Engineer: The target is a [ribosomal protein bS18]-alanine N-acetyltransferase from Chloroflexota, and the site spans parts of its helices, strands and loops. The binder is a 73-residue minibinder.

Target sequence: MSVRDIPAIEELEKRCFSAPWPGEVYRHELTSNRYGSYWVMRCASKSGEETPPILAYGGYWLMGQEAHIVTLATHPDYRRQGLGRRLLQSMIDKAVEAGAREITLEVRASNHAAQALYRSMGFVVVGVRKHYYYDNGEDAILMTLFTLMKDLPNE

Starting binder: SSIFRMGFRLLLDFLREKYAGDEEKHSIVEDFEDRLAKVSEEDLEDLVEEFFKELPDAEEFKPYFRKRVYDNN

Structure prediction before any mutation:
């Protein structure tokens, strides 16, 4: 992700989240946060298309051996094609390469599909943050992937 | 969690830059930066809520330190 992606990311934020990040926050994250890594997934360029649309985007903060997924979204027209899972797995791999041993995320208590996906990837519930989400006061489920304590198939 | 503490620290860093020309707001941000360095994990959420009560203009940036993963509408 680069600062040139911010206009497209702002548009997707409004479609994906009830509490979108402002573009000036994304600019600060890309230019000033040394712990942050932000990624976009694009389709291949097509004939006559100058900039392919962003299909998914996300980011994490890495401090020491702890990574935290701070955002993850799939373009609304491209959901249920495994793009969110693919991007999340790619971010996990990058964080582990950089020294992460724990990867943590928050997810809405009502988002059972996402919780099932993260559990299938080896994430386990480690806590609850009460009244975490600003739009409706919903709790966040805190889930962690322990890379050293997991019996990974290809490890 | 050190990640939640870091989220609020990064918000304060952003707001320090944004309010550099406003001595009153900048002073509030600096006060809370100092308090953040000393606060326990148990009291961290209360400190964050106090910050937004002291500086209501910063509420539009509340989402910045709240992490979001795959928030379907």
């Amino acid at each position: 992700m680069s600062v040139r992606d911010i206009p497209a990311i702002e548009e997707l934020e409004k479609r994906c989240f009830s509490a979108p990040w402002p573009g000036e926050v994304y600019r600060h994250e890309l230019t000033s946060n040394r712990y942050g890594s932000y990624w976009v997934m694009r389709c291949a360029s097509k004939s006559g298309e100058e900039t392919p649309p962003i299909l998914a985007y996300g980011g994490y903060w890495l401090m020491g051996q702890e990574a935290h997924i701070v955002t993850l979204a799939t373009h609304p027209d491209y959901r249920r094609q495994g793009l969110g899972r693919r991007l999340l797995q790619s971010m996990i791999d990058k964080a582990v390469e950089a020294g992460a041993r724990e990867i943590t995320l928050e997810v809405r208590a009502s988002n059972h599909a996402a919780q099932a996906l993260y559990r299938s990837m080896g994430f386990v519930v480690v806590g609850v943050r009460k009244h975490y989400y600003y739009d409706n006061g919903e709790d966040a489920i805190l889930m962690t992937l322990f890379t050293l304590m997991k019996d990974l198939p290809n490890e | 969690s050190s990640i939640f503490r870091m989220g609020f620290r990064l918000l304060l860093d952003f707001l320090r830059e944004k309010y550099a020309g406003d001595e009153e707001k900048h002073s509030i941000v600096e006060d809370f930066e100092d308090r953040l360095a000393k606060v326990s994990e148990e009291d961290l959420e209360d400190l964050v809520e106090e910050f937004f009560k002291e500086l209501p203009d910063a509420e539009e940036f509340k989402p910045y330190f709240r992490k979001r993963v795959y928030d379907n509408n």

How do they meet?

Analyst: Every structure and outcome here is computed, with effects on binding inferred from modelled complexes rather than measured. Binder helix 1 lies against target H28, W61 and M63, and helix 4 against target P22, E24, V25 and E29. The binder's C-terminal loop pairs with the target strand around V70 to L72.

Engineer: The first trial is M6Q, in helix 1. What happens?

Analyst: Predicted affinity is about the same, so the start remains the reference, the best design so far. Methionine touches target W61 and M63; glutamine, similar in length but polar, keeps M63 and exchanges W61 for Y35.

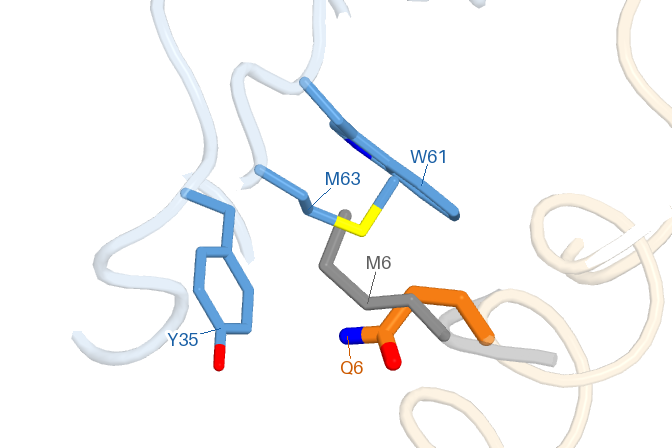
M6Q with target Y35, W61 and M63, showing the old side chain in gray, the new in orange and target residues in blue. Throughout, dashed lines are the polar contacts of just the one model drawn; the text goes by what most predictions agree on, which may be fewer bonds.

Engineer: And S2L, in the same helix?

Analyst: It is predicted to diminish binding and is dropped. Serine has no stable target contact, and the leucine variant cannot be placed reliably, so contacts offer no explanation.

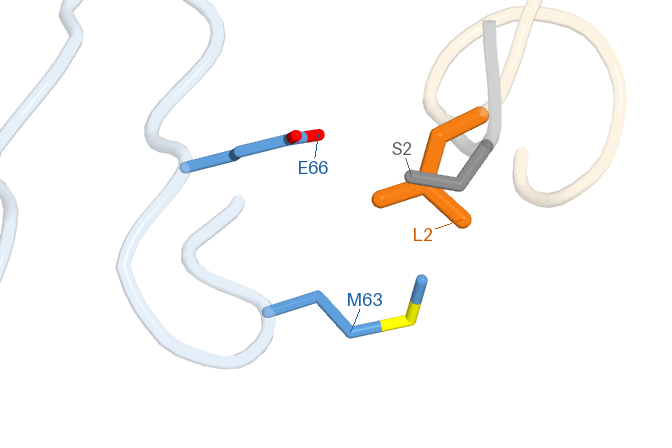
S2L laid onto the earlier pose, with target M63 and E66.

Engineer: What about R66K, in the C-terminal loop?

Analyst: Expected affinity holds level, and the reference stays. Both long, positive side chains rest against target Y132 and Y134, with a hydrogen bond moving from Y134 to the Y132 backbone.

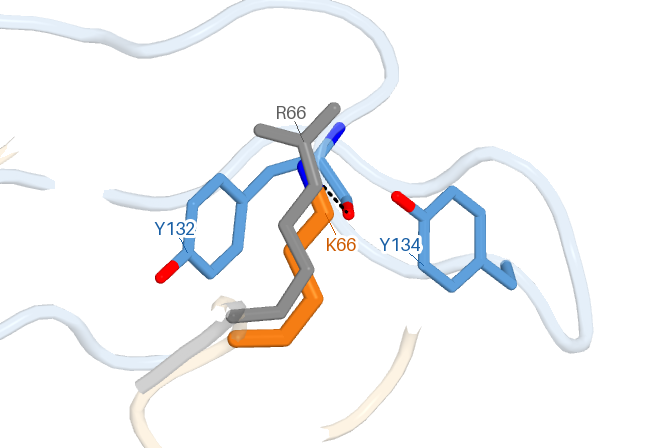
R66K with target Y132 and Y134.

Engineer: Further along that loop, Y70H with D71E?

Analyst: Predicted binding hardly changes, so neither is kept. Histidine retains the backbone pairing with target L72 and adds contacts including C16 and F17, while binder position 71 loses its salt bridge to target R108. Gains and losses may cancel.

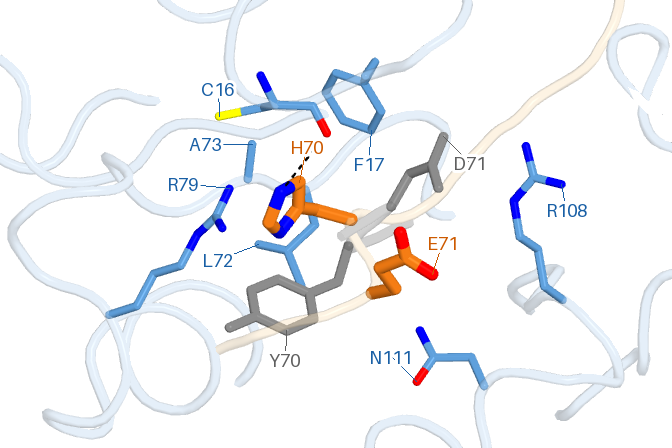
Y70H and D71E with target C16, F17, L72, R108 and N111.

Engineer: How about F14W in helix 1 with R68E in the loop?

Analyst: The pair is expected to bind about as well and is not retained. Tryptophan covers target E24, V25 and H28 as phenylalanine does. The charge reversal gives up a salt bridge to target E13 and backbone pairing with V70 and T71, but a new bridge to target R108 may compensate.

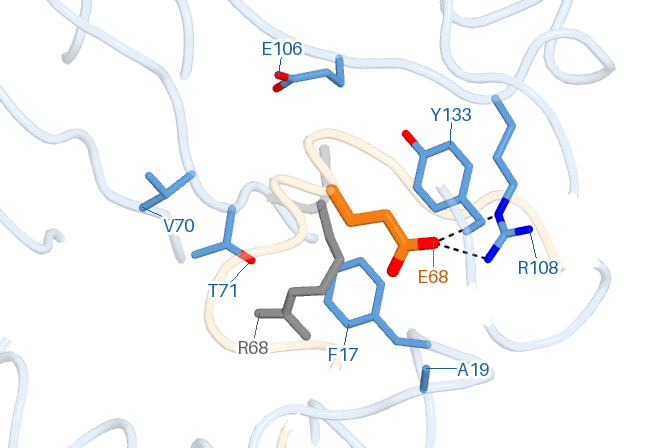
R68E with target F17, V70, T71, R108 and Y133.

Engineer: E60N, in helix 4?

Analyst: Modelled affinity is similar, leaving the reference in place. Neither side chain engages the target consistently, which may be why removing the charge matters little.

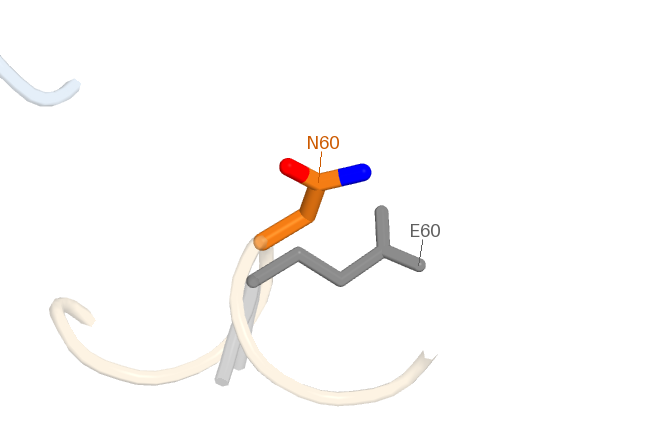
E60N, with no target residue close enough to draw.

Engineer: And S1Q, at the N-terminus?

Analyst: It is predicted to be neutral for binding and is left out. Neither serine nor glutamine makes a lasting target contact.

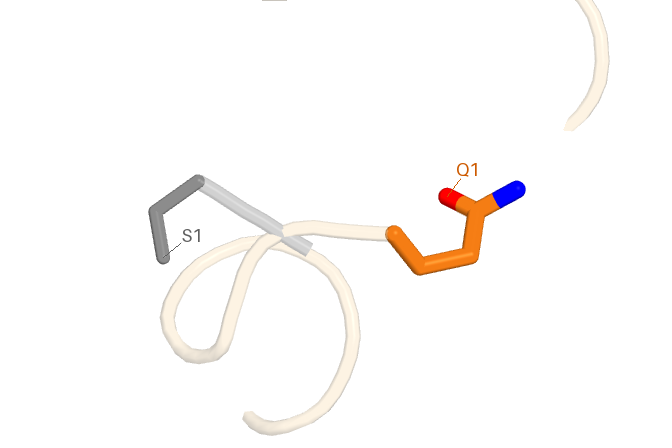
S1Q, with the old binder laid onto the new pose and no target residue nearby.

Engineer: What do E17H in helix 1 and F61Y in helix 4 do together?

Analyst: They leave predicted affinity about where it is, and the reference stands. Histidine loses a marginal contact with target H28. Tyrosine preserves the ring's packing against target P22, E24 and V25 and adds a hydrogen bond to E24, without evident benefit in this pair.

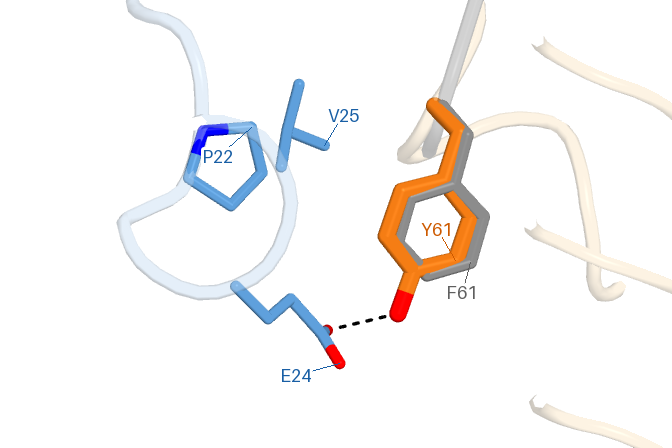
F61Y with target P22, E24 and V25.

Engineer: What about D71E alone?

Analyst: No real shift in binding is expected, so aspartate stays. Either acid lies against target F17 and forms a salt bridge with R108, suggesting room for the extra length.

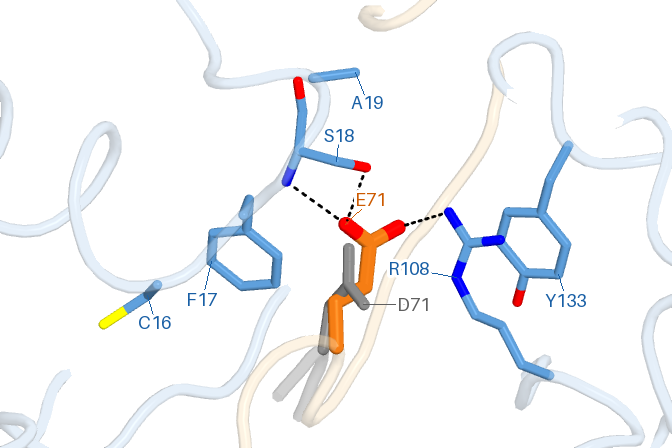
D71E with target C16, F17 and R108.

Engineer: Next is F65V in helix 4 with Y70G in the loop. How does that fare?

Analyst: It is predicted to boost binding and becomes the reference. Binder position 65 only grazes the target, at Y134 before and Y132 after. Glycine keeps the backbone pairing with target L72, which needs no side chain, and binder I3 and Y64 gain contact with target W61. Less bulk may let the binder settle differently, but neither mutation can be credited alone.

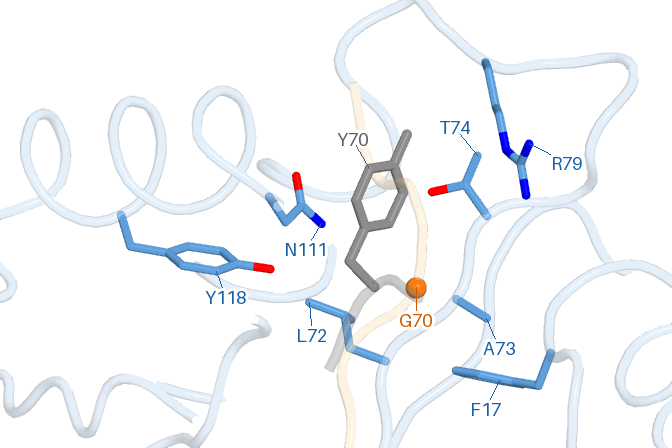
Y70G with target F17, L72, A73 and Y118.

Engineer: And N73W, at the C-terminus?

Analyst: Predicted affinity is lower, so asparagine remains. It only brushes the target, whereas tryptophan nestles against target L72, A114, L117 and Y118 and adds hydrogen bonds. These richer contacts do not explain the decline.

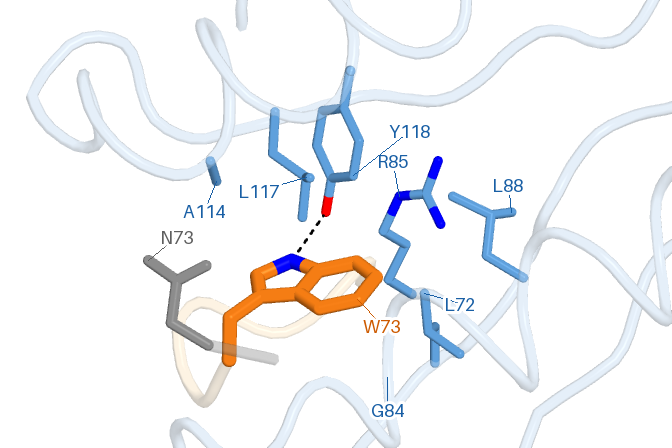
N73W with target L72, A114, L117 and Y118.

Engineer: Back in helix 4, F61N?

Analyst: That is expected to be a weaker binder and is discarded. Phenylalanine covers target P22, E24 and V25, which asparagine scarcely reaches. The proline and valine probably favor a broad nonpolar partner over a short amide.

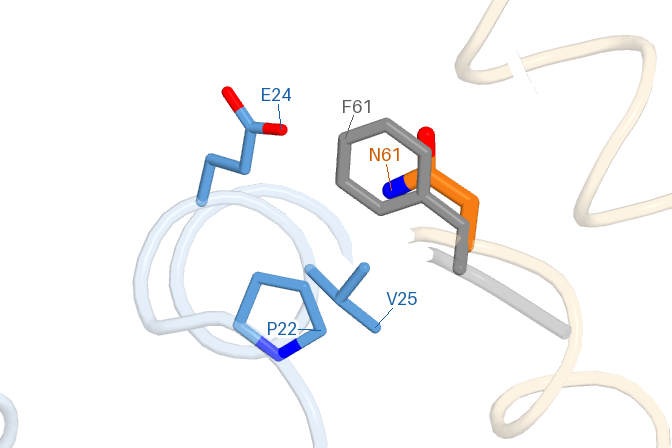
F61N with target P22, E24 and V25.

Engineer: What about nearby P63V?

Analyst: It is expected to reduce affinity, so proline stays. Proline sits against target A19 and makes a backbone hydrogen bond to W21. Valine simply touches W21, and binder Y64 loses packing with target W21 and E29. Proline's rigidity may help position this segment.

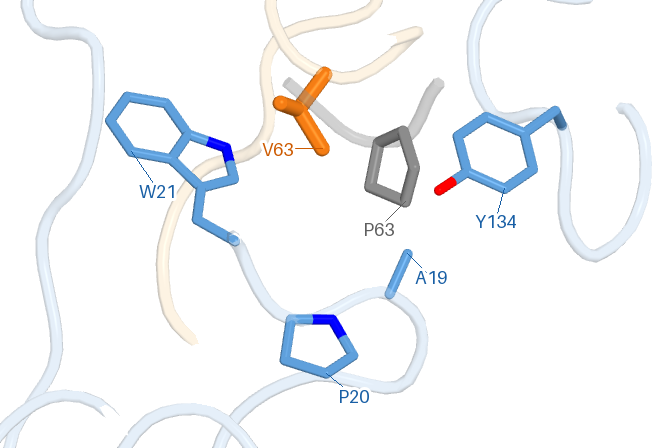
P63V with target A19, P20, W21 and Y134.

Engineer: And F14M, in helix 1?

Analyst: Predicted affinity is higher, making this the reference. Phenylalanine at this stage touches target E24 and H28; methionine also reaches V25. Its flexible, nonpolar chain may follow the target helix more closely.

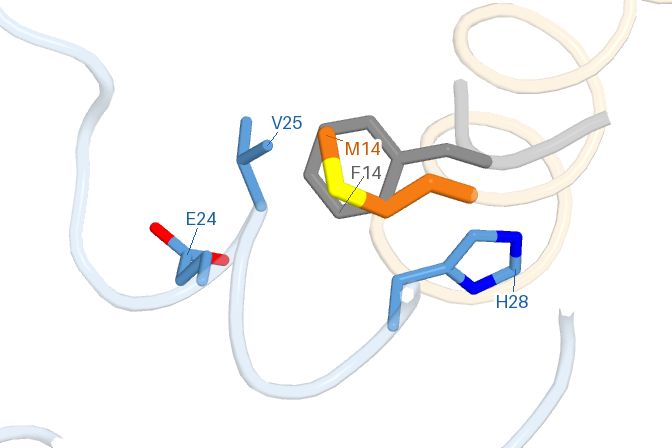
F14M with target E24, V25 and H28.

Engineer: What does Y64E do in helix 4?

Analyst: It is predicted to diminish binding sharply and is rejected. Tyrosine fits among target W21, V25, E29 and W61 and hydrogen bonds to E29. Glutamate keeps only the V25 packing and brings a negative charge beside E29. Lost aromatic contact and repulsion probably both contribute.

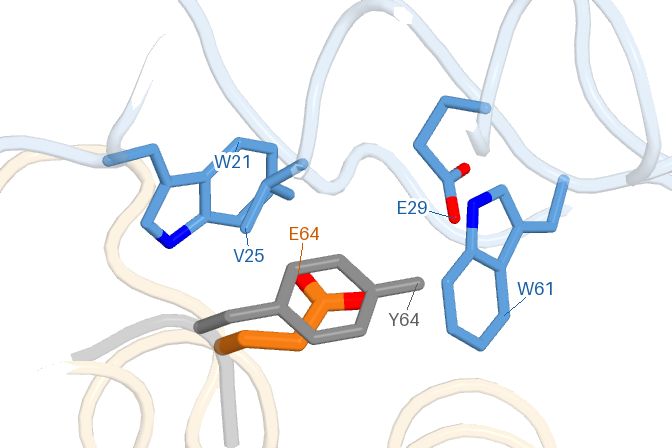
Y64E with target W21, V25, E29 and W61.

Engineer: How about M14I with F61Y, in helices 1 and 4?

Analyst: Expected affinity falls, and neither is kept. Both positions stop packing against target E24, although tyrosine hydrogen bonds to it. Since F61Y also appears in a neutral pair, branched isoleucine is a plausible cause, but no trial isolates it.

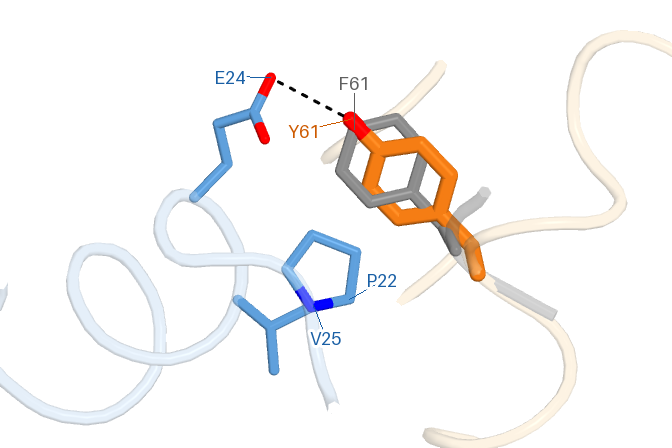
F61Y with target P22, E24 and V25.

Engineer: And V69A, in the C-terminal loop?

Analyst: This is expected to be a much stronger binder and becomes the reference. Valine touches target I69, L72, L105, V107 and Y118. Alanine keeps just L105 and Y118, but its backbone now hydrogen bonds to target Y118 and the E106 backbone. The smaller side chain probably lets the main chain approach the strand.

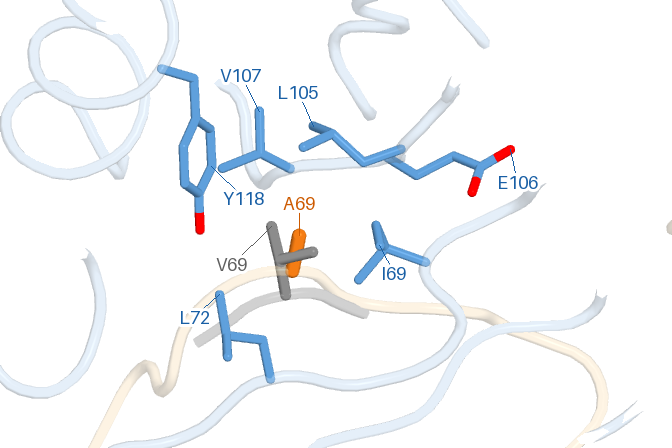
V69A with target I69, L72, L105, E106, V107 and Y118.

Engineer: What about F4L in helix 1 with D71G in the loop?

Analyst: The pair is expected to enhance affinity, and both enter the reference. Binder position 4 has no persistent target contact either way. Aspartate, by now salt-bridged to target R79 and touching C16 and A73, gives way to a glycine that keeps only the backbone hydrogen bond to target N111. Added backbone freedom may help, but the contacts do not explain the gain or separate the mutations.

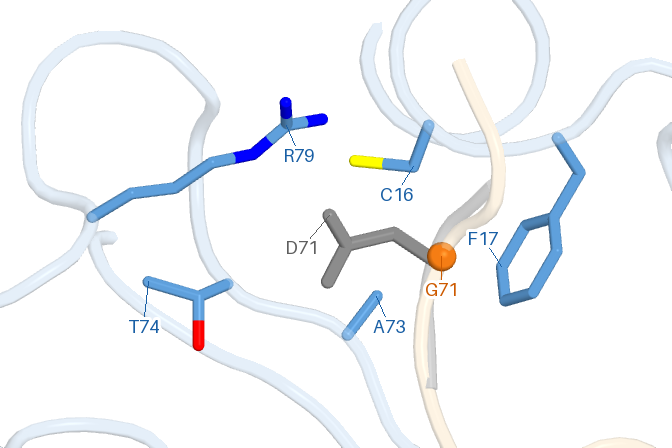
D71G with target C16, A73, T74 and R79.

Engineer: And next door, N72E?

Analyst: Predicted binding is essentially unchanged, so the reference holds. Both residues hydrogen bond to target C16 and S18. Glutamate adds a salt bridge to target R108 but also approaches the negative D135, which may offset it.

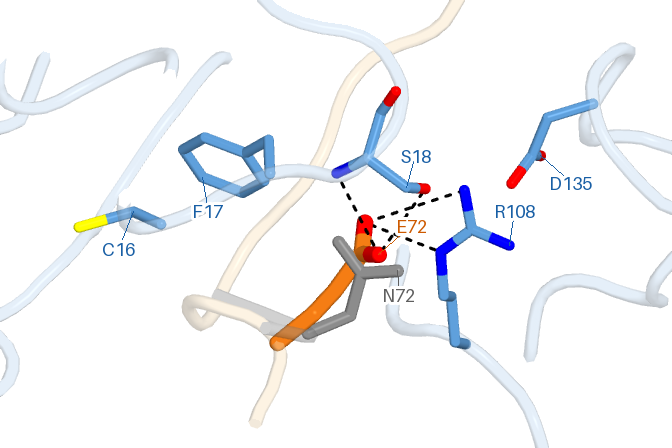
N72E with target C16, S18, R108 and D135.

Engineer: Which design is best overall?

Analyst: The one carrying F4L, F14M, F65V, V69A, Y70G and D71G. Its predicted affinity is far higher than the start's, and its interface is modelled with confidence.

Its sequence: SSILRMGFRLLLDMLREKYAGDEEKHSIVEDFEDRLAKVSEEDLEDLVEEFFKELPDAEEFKPYVRKRAGGNN

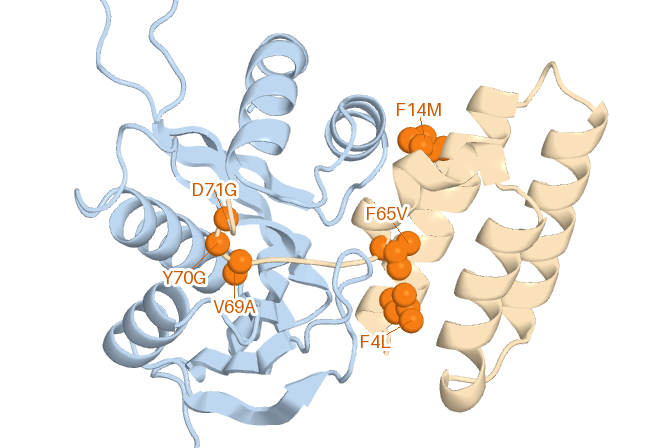
The final complex, with the target pale blue, the binder pale orange and side chains that differ from the start as orange spheres.

Engineer: So what does this target want from a binder?

Analyst: In helix 4, the predictions favor an aromatic ring at 61 over target P22 and V25, proline at 63, and especially tyrosine at 64 beside target W21 and E29. In helix 1, they favor methionine at 14 against target V25 and H28. In the C-terminal loop, they favor small residues whose backbones hydrogen bond to the target: alanine at 69 most clearly, and glycines at 70 and 71, though each glycine arrives with another mutation.

They disfavor an acid at binder position 64, a short polar residue at 61, valine at 63, leucine at 2 and tryptophan at 73. Added side-chain contacts alone do not reliably raise predicted affinity here, so the favored pattern is a well-packed pair of helices followed by a slim loop lying close to the target's strands.